# Side-chain swaps in a nanobody modeled against a C-type lectin domain

The starting design was a 118-residue nanobody, set against a C-type lectin domain-containing protein from Cyprinodontoidei. All structures and binding effects described here were computed, and none has been tested by experiment.

Target sequence: MAAGLVFTLVLGLSFGLWDGADAGCQLRAPTKLDCPAGWSWFERRCFVFVRYKKSWAAAEKYCLSLDSHLASYHSAEEYKFIRNLVHQATGKHTETWIGGYDSAQERTWFWSDGSKFMVTNWGPGEPNNGRGIEDCMDINIKGQDNVNDDDCAKKLPFICVIPV

Starting nanobody: EVQLVESGGGLVQPGGSLRLSCAASGYTSSILYMGWYRQAPGKGREFVAAINSGGNTAYADSVKGRFTISRDNSKNTVYLQMNSLRAEDTAVYYCAAFALLGDGSKYWGQGTQVTVSS

Predicted complex (target, then binder):
């Protein structure tokens, strides 16, 4: 039902030139043009900064409503891209939720998108399990170039990513 | 709400095996991870193993190499395969799930008893 409606709406603008039922089976590499309007491309993934302040869980639910997740990163370059995205959106290095969480065991981290977690650029003294309540990952605490764990109930802006 | 129902506990001799199951129902699409904790008599509840929506796993050091967490294709049931069981594995085993309900909520099953004795 929803997939058929999406096909109809997307392809209705060029119905006469559409090759029909096979449009979704194309085997080409994704490009910048495959990002939704207002999303930013980086190496086969699309990112958006969302200025609304939400708890980590509410932020993930918001991203899910856009068929996306809170952002993961898998290289230093992708991390720098994410930091630059926040700076471009807000004019500074604003404290921002990303998709890391540690709810299963202290110092055992997962990405909300289910991809493999291999972060090494923690801030000084992070992850901080001395409080026992910091289970969610943010960036730019006090404007600093690092990754931190924080109280998941804190309300912050966030970044969504589309897995491509 | 998320509901969790454990099964598979029982009596077993040292060196034996058991397989625990935990079936989730309710708002299961909101679950980020499921896992197992255990509580021995007179002790606090301790982490055993977890698996997230992407299939990534984590284990307590005391069970690595002996226990394996997995889940079925529906992703609503997780299993704990417990091999080479020892007397110190005797505990009530609790299934847990973390879900995106409210500001994030952790749900617990009622527990299933595992007893390892000769």
């Amino acid at each position: 039902m929803a997939a058929g409606l999406v096909f109809t709406l997307v392809l209705g603008l060029s119905f006469g030139l559409w090759d029909g039922a096979d449009a979704g089976c194309q085997l080409r590499a994704p490009t910048k043009l495959d990002c939704p309007a207002g999303w930013s491309w980086f190496e086969r993934r699309c990112f958006v900064f969302v200025r609304y302040k939400k708890s980590w869980a509410a932020a993930e639910k918001y991203c899910l409503s856009l068929d996306s997740h809170l952002a993961s990163y898998h290289s230093a370059e992708e991390y720098k891209f994410i930091r630059n995205l926040v700076h471009q959106a807000t004019g500074k290095h604003t404290e921002t939720w990303i998709g890391g969480y540690d709810s299963a065991q202290e110092r055992t981290w997962f990405w909300s998108d289910g991809s493999k977690f291999m972060v090494t650029n923690w801030g000084p003294g992070e992850p901080n399990n001395g409080r026992g309540i910091e289970d969610c990952m943010d960036i730019n605490i006090k404007g600093q170039d690092n990754v931190n764990d924080d109280d998941c109930a804190k309300k912050l802006p966030f970044i969504c990513v589309i897995p491509v | 709400e998320v509901q969790l129902v454990e099964s598979g506990g029982g009596l077993v001799q040292p060196g034996g095996s058991l397989r625990l199951s935990c079936a989730a129902s309710g708002y299961t699409s909101s679950i980020l991870y499921m896992g197992w904790y255990r509580q021995a008599p007179g002790k606090g509840r301790e982490f055993v193993a977890a698996i997230n929506s992407g299939g990534n796993t984590a284990y307590a050091d005391s069970v690595k190499g002996r226990f394996t967490i997995s889940r079925d294709n529906s992703k609503n049931t997780v299993y704990l395969q417990m091999n080479s069981l020892r007397a110190e594995d005797t505990a009530v085993y609790y299934c847990a799930a973390f879900a995106l309900l409210g500001d994030g909520s952790k749900y617990w099953g009622q527990g299933t008893q595992v007893t390892v004795s000769s």

Residues are numbered sequentially along each chain, without an antibody numbering scheme, and belong to the binder unless assigned to the target.

Leu32 and Tyr33 of CDR1 met target Tyr101, while Asn52 and Asn56 of CDR2 lay against target Phe110. In CDR3, Leu100 rested on the target helix bearing Ala57, Glu60 and Lys61. Framework Tyr37 and Phe47 reached target Ala104. Each variant was made from the best design so far, called the template, and compared with it.

## Y33L

Tyr33 touched target Tyr101, Ser103 and Ala104 and hydrogen-bonded to the Ser103 backbone. Modeling suggested that, upon Y33L, the binder gained affinity, and this variant became the template. Leucine gave up the hydrogen bond but reached target Phe110, so a compact nonpolar side chain may suit the space between the target's aromatic rings.

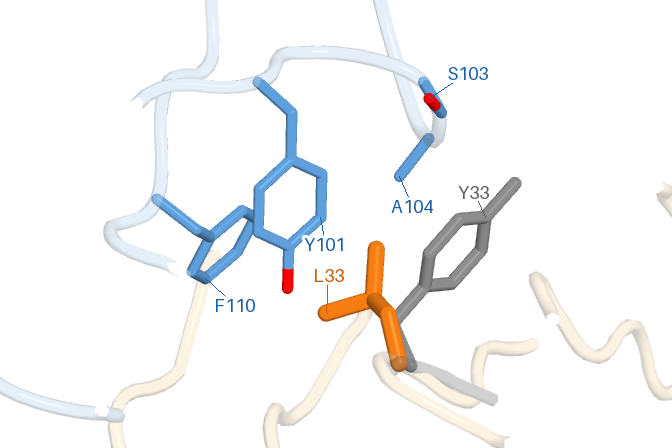
Y33L is shown with target Tyr101, Ser103, Ala104 and Phe110, with the old side chain gray, the new one orange and target residues blue. Throughout, dashed lines are the polar contacts of just the one model drawn; the text follows the consensus of the predictions, so the two can differ.

## G54D and L100G

Gly54 in CDR2 grazed target Gly114, and Leu100 lay on target Ala57, Glu60 and Lys61. The double variant was predicted to bind far worse and could not be placed reliably. Stripping the leucine from the helix is a plausible cause, although the swaps were not separated.

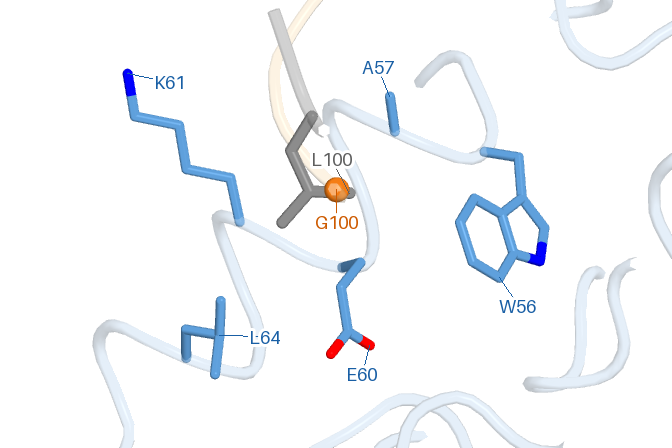
L100G is shown with target Trp56, Ala57, Glu60, Lys61 and Leu64.

## A58K and S105K

Ala58 in CDR2 brushed target Thr108 and Phe110, while Ser105 in CDR3 had no steady partner. Carrying both lysines, the modeled complex appeared less stable than the template. Lys58 lay against those same target residues and Lys105 stayed free, so the contacts did not explain the loss.

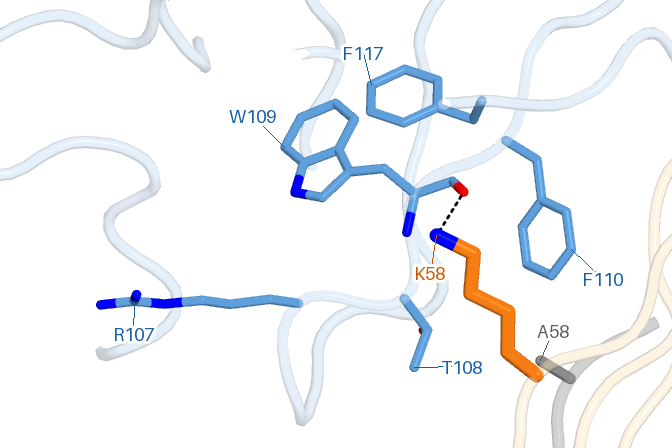
A58K is shown with target Arg107, Thr108, Trp109, Phe110 and Phe117.

## F98G and L100F

Phe98 in CDR3 touched target Ser103 and Ala104, and Leu100 sat on the helix. The swaps left predicted affinity much lower, with no dependable binding arrangement. Glycine may have left a cavity and loosened the loop, or the new ring may have fitted the helix poorly.

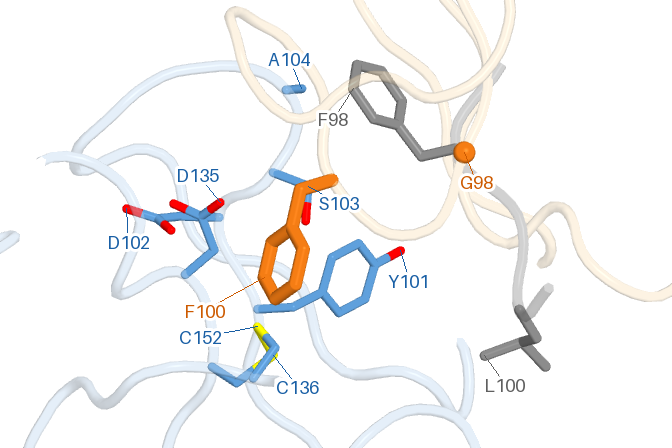
F98G and L100F are overlaid on the template's pose near target Tyr101, Asp102, Ser103 and Ala104.

## A58K

Ala58, at the edge of target Thr108 and Phe110, was next swapped alone. The binder was severely impaired in predicted binding, and its position became uncertain. Lysine by itself was thus unfavorable in this template, for reasons the model left unclear.

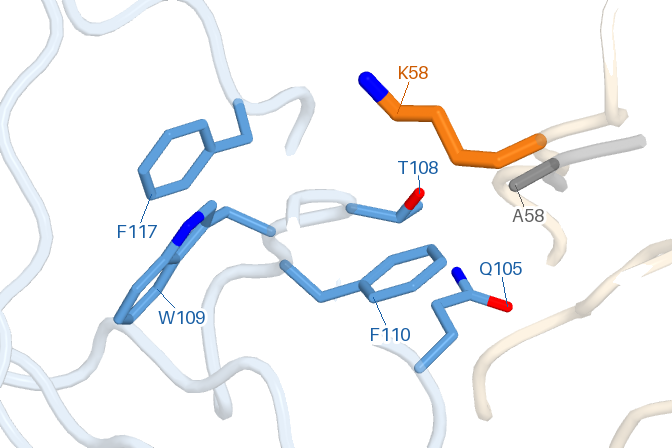
A58K is shown with target Gln105, Thr108, Trp109, Phe110 and Phe117.

## N52D and A58K

Asn52 lay against target Phe110, which Ala58 only skimmed. This variant gained predicted affinity and became the template. Both new residues touched target Phe110, Lys58 also met target Thr108, and Lys106 in CDR3 gained a hydrogen bond to the target Ser103 backbone. Since A58K alone had fared badly, Asp52 made the difference, perhaps by balancing the lysine's charge.

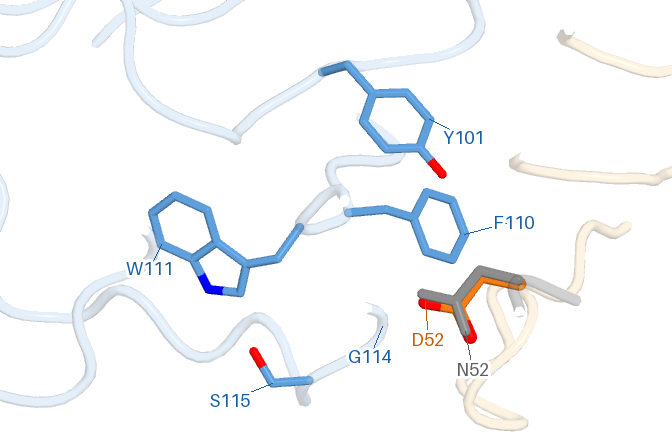
N52D is shown with target Tyr101, Phe110, Trp111, Gly114 and Ser115.

## D52N and K58V

Asp52 and Lys58 both touched target Phe110, and Lys58 also Thr108. Modeling suggested that, upon these swaps, the binder lost much of its affinity. The new residues kept those contacts, although Asn56 slipped off target Phe110. The charged pair may therefore help by organizing CDR2.

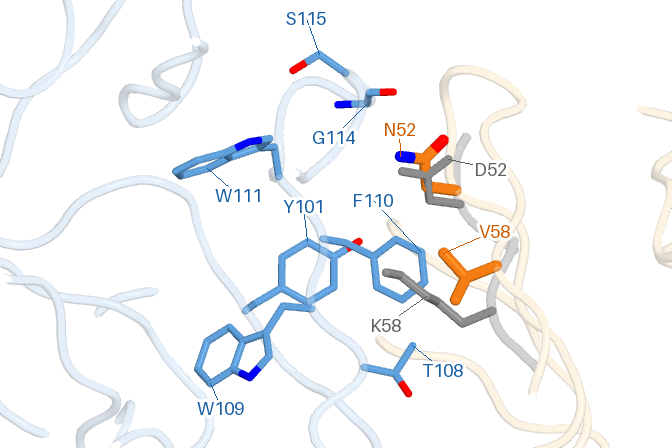
D52N and K58V are shown near target Thr108, Phe110 and Gly114.

## L33N and F98L

Leu33 touched target Tyr101 and Phe110, and Phe98 now met target Tyr101, Ser103 and Glu134. The variant was computed to bind far worse. The binder shifted, Asn33 hydrogen-bonded to target Tyr101 and Ser103, and Lys106 formed a salt bridge with target Glu134. These polar gains apparently could not replace the lost nonpolar packing.

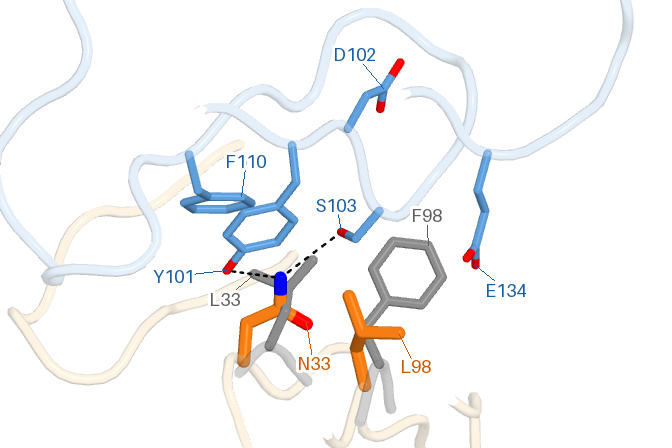
L33N and F98L are shown with target Tyr101, Asp102, Ser103, Phe110 and Glu134.

## G54T, F98W and G104D

Gly54 skimmed target Gly114, Phe98 met target Tyr101, Ser103 and Glu134, and Gly104 grazed target Ala57. The modeled complex appeared far less stable. Thr54 bonded to the target Gly114 backbone and Trp98 reached target Cys136 and Cys152, but Asp103 lost its hydrogen bond to target Ser55. The larger ring may have displaced CDR3, or Asp104 may have been repelled by target Glu134.

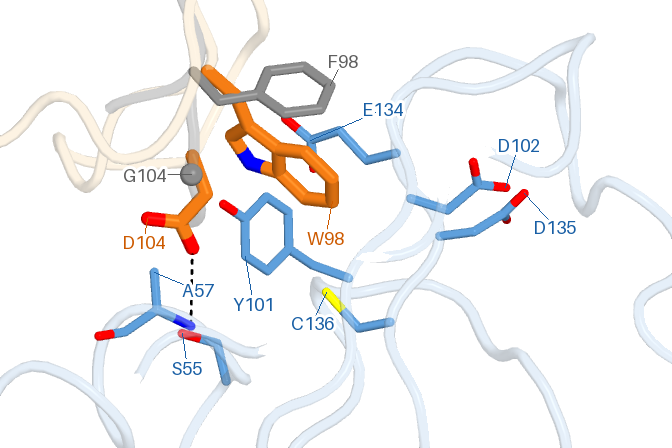
F98W and G104D are shown near target Ser55, Ala57, Tyr101 and Glu134.

## L32V, F98T and L101P

Leu32 spanned target Trp56 and Tyr101, Phe98 also touched Tyr101, and Leu101 had no steady partner. These swaps left predicted affinity lower. The binder shifted and Pro101 met target Trp56, Tyr101 and Glu134, but Val32 lost Trp56 and Thr98 disengaged. Proline may have only partly filled the space vacated by the larger side chains.

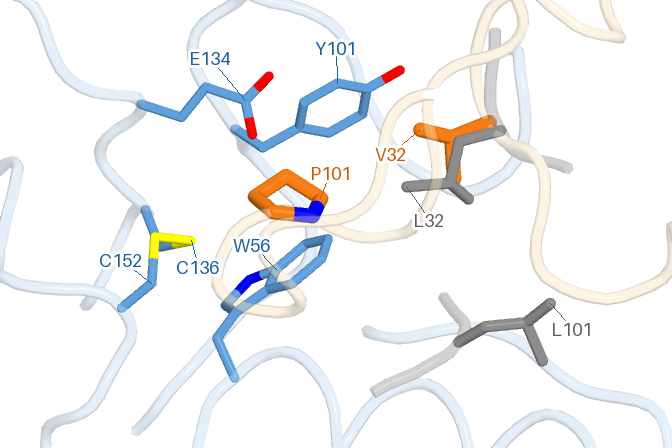
L101P and L32V are shown near target Trp56, Tyr101 and Glu134, with the template overlaid on the new pose.

## N56L, L101P and K106E

Asn56 touched target Phe110 and bonded to the target backbone at Gly114 and Ser115. Leu101 was free, while Lys106 bonded to target Ser103 and touched target Glu134. Predicted binding was greatly impaired, and no reliable placement emerged. Leucine lacks side-chain hydrogen bonding and glutamate could repel target Glu134, so either may have contributed.

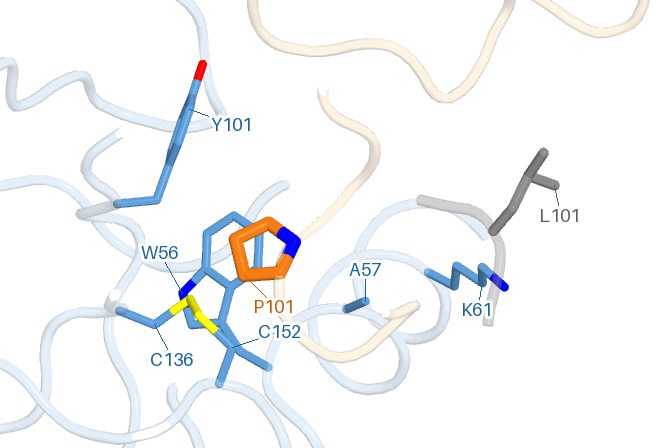
L101P is overlaid on the template's pose near target Trp56, Ala57, Lys61 and Tyr101.

## L33F, D103L and K106S

Leu33 bridged target Tyr101 and Phe110, while Asp103 and Lys106 hydrogen-bonded to target Ser55 and Ser103, respectively. The variant lost much of its predicted affinity. Both bonds disappeared and Phe33, like the original tyrosine, missed target Phe110, suggesting that rings fit this position less well.

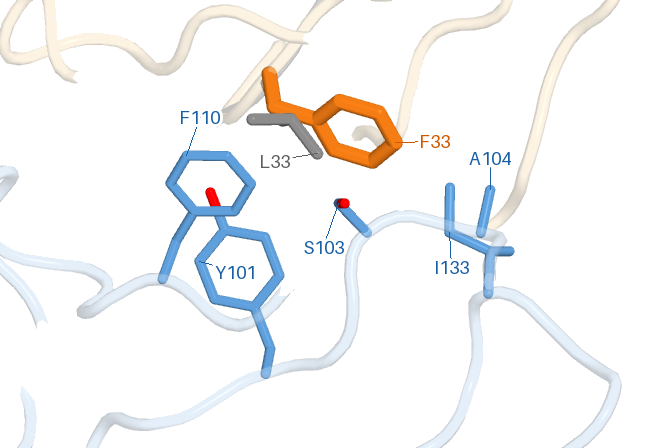
L33F is shown with target Tyr101, Ser103, Ala104, Phe110 and Ile133.

## L32V, F98H and K106Y

Leu32 and Phe98 both touched target Tyr101, and Lys106 lay by target Ser103 and Glu134. Modeling suggested a large loss of affinity and gave no trustworthy arrangement. Thinner nonpolar cover over target Tyr101 and removal of the positive charge were both possible causes.

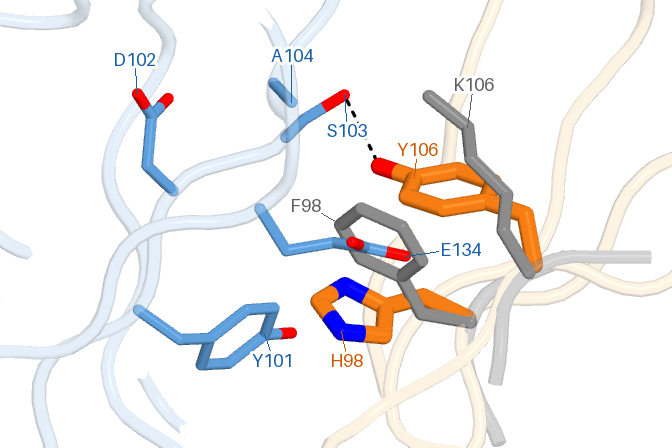
K106Y and F98H are shown with target Tyr101, Asp102, Ser103, Ala104 and Glu134.

## L32F, L100P and L101K

Leu32 met target Trp56 and Tyr101, Leu100 lay on the helix with a backbone hydrogen bond to target Lys61, and Leu101 was free. The variant was expected to bind far worse. Phe32 kept its partners and Lys101 found none, while Pro100 moved toward target Leu64 and lost the bond. Lys106 also lost its hydrogen bond, so proline may have distorted CDR3.

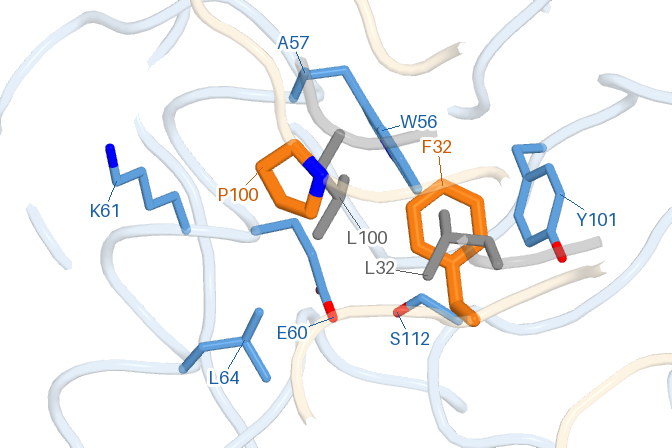
L100P and L32F are shown near target Trp56, Glu60, Lys61, Leu64 and Tyr101.

## L32Y, S53L and L100R

Leu32 touched target Trp56 and Tyr101, Ser53 brushed target Gly114, and Leu100 rested on the helix. The modeled complex appeared much less stable. Tyr32 bonded to target Ser103 but left Trp56, Leu53 found no partner, and Arg100 formed a salt bridge with target Glu60. Again, polar gains seemed not to repay lost leucine packing.

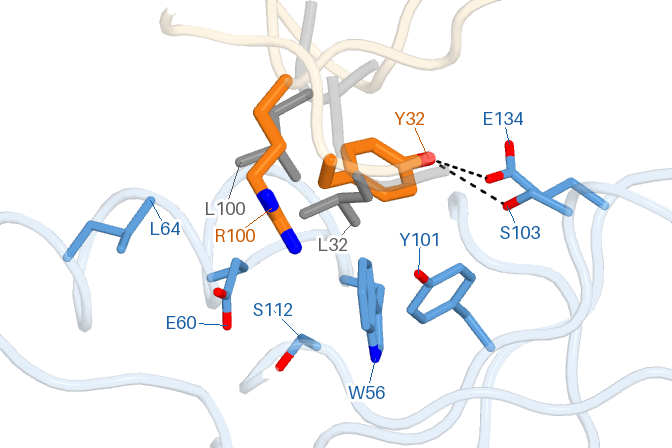
L100R and L32Y are shown near target Trp56, Glu60, Leu64, Tyr101 and Ser103.

## A50P, G102Q and S105K

Ala50 in CDR2 touched target Phe110, Gly102 skimmed target Ala57 and Lys61, and Ser105 was free. Together the swaps left predicted affinity higher, and the variant became the template. The binder shifted, with Pro50 against target Glu106 and Phe110, Tyr37 hydrogen-bonded to Glu106, and Leu100 on target Trp56 and Tyr101. Gln102 made little contact and Lys105 no steady one. Better burial of Leu100 may explain the gain, but no single swap could be credited.

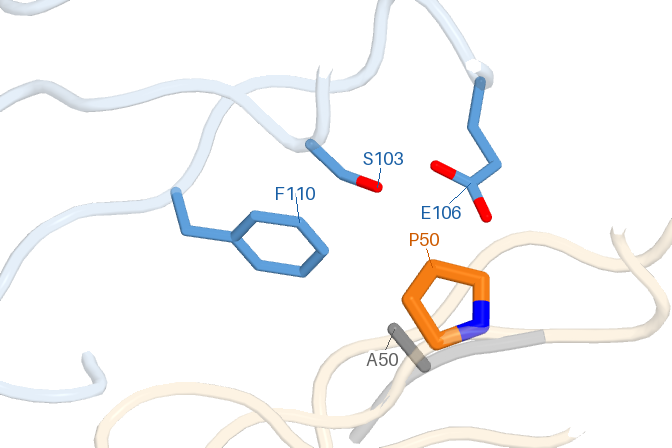
A50P is shown with target Ser103, Glu106 and Phe110.

## L32N and P50G

Leu32 lay on target Trp56 and Tyr101, with a backbone bond to the latter, and Pro50 touched target Glu106 and Phe110. The binder was strongly impaired in predicted binding. Asn32 only grazed target Tyr101 and Gly50 lost contact, probably leaving both aromatic patches poorly covered.

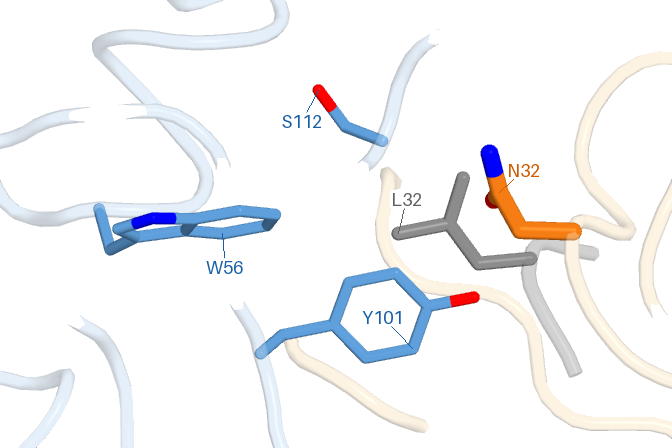
L32N is shown with target Trp56, Tyr101 and Ser112.

## N56E

Asn56 touched target Phe110 and bonded to the backbone of target Gly114 and Ser115. The variant lost predicted affinity. Glu56 touched target Phe110, Ser115 and Lys116 but made neither bond, probably because a carboxylate cannot donate hydrogen bonds as an amide does.

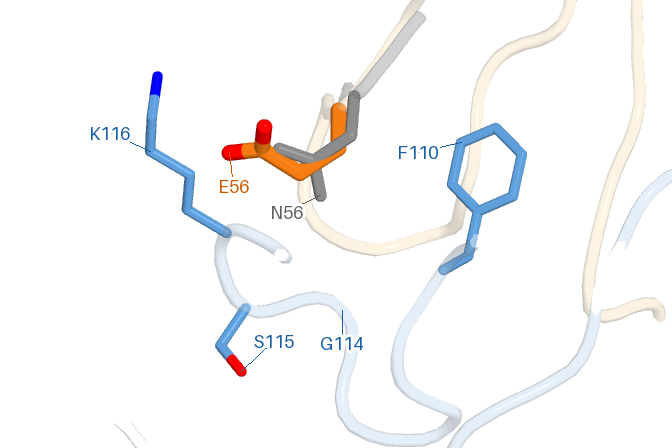
N56E is shown with target Phe110, Gly114, Ser115 and Lys116.

## The final design and the target's preferences

The best design carried Y33L, A50P, N52D, A58K, G102Q and S105K. It was predicted to bind far better than the starting design, with a confidently modeled interface.

Final nanobody: EVQLVESGGGLVQPGGSLRLSCAASGYTSSILLMGWYRQAPGKGREFVAPIDSGGNTKYADSVKGRFTISRDNSKNTVYLQMNSLRAEDTAVYYCAAFALLQDGKKYWGQGTQVTVSS

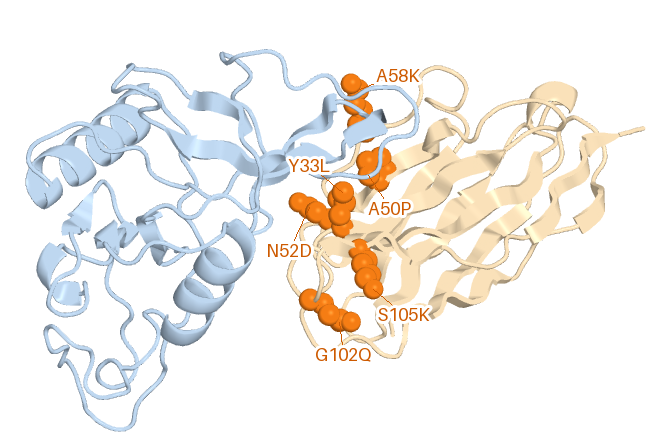
The final complex is shown with the target pale blue, the binder pale orange and the changed side chains as orange spheres.

The predictions favored leucines at binder positions 32, 33 and 100, covering target Trp56, Tyr101 and Phe110, with Leu101 on the neighboring helix in the final pose. Around target Phe110, they favored Pro50, a hydrogen-bond donor such as Asn56, and Asp52 together with Lys58. Framework Tyr37 and Phe47 engaged target Glu106.

The predictions argued against Lys58 without Asp52, an acid at 56, and rings or polar residues at 33. Every variant replacing Leu32, Phe98, Leu100 or Lys106 also fared worse, although always with other swaps present, and Phe98 and Lys106 were not among the final pose's main contacts. Overall, the models favored well-fitted nonpolar packing over new hydrogen bonds or salt bridges gained at its expense.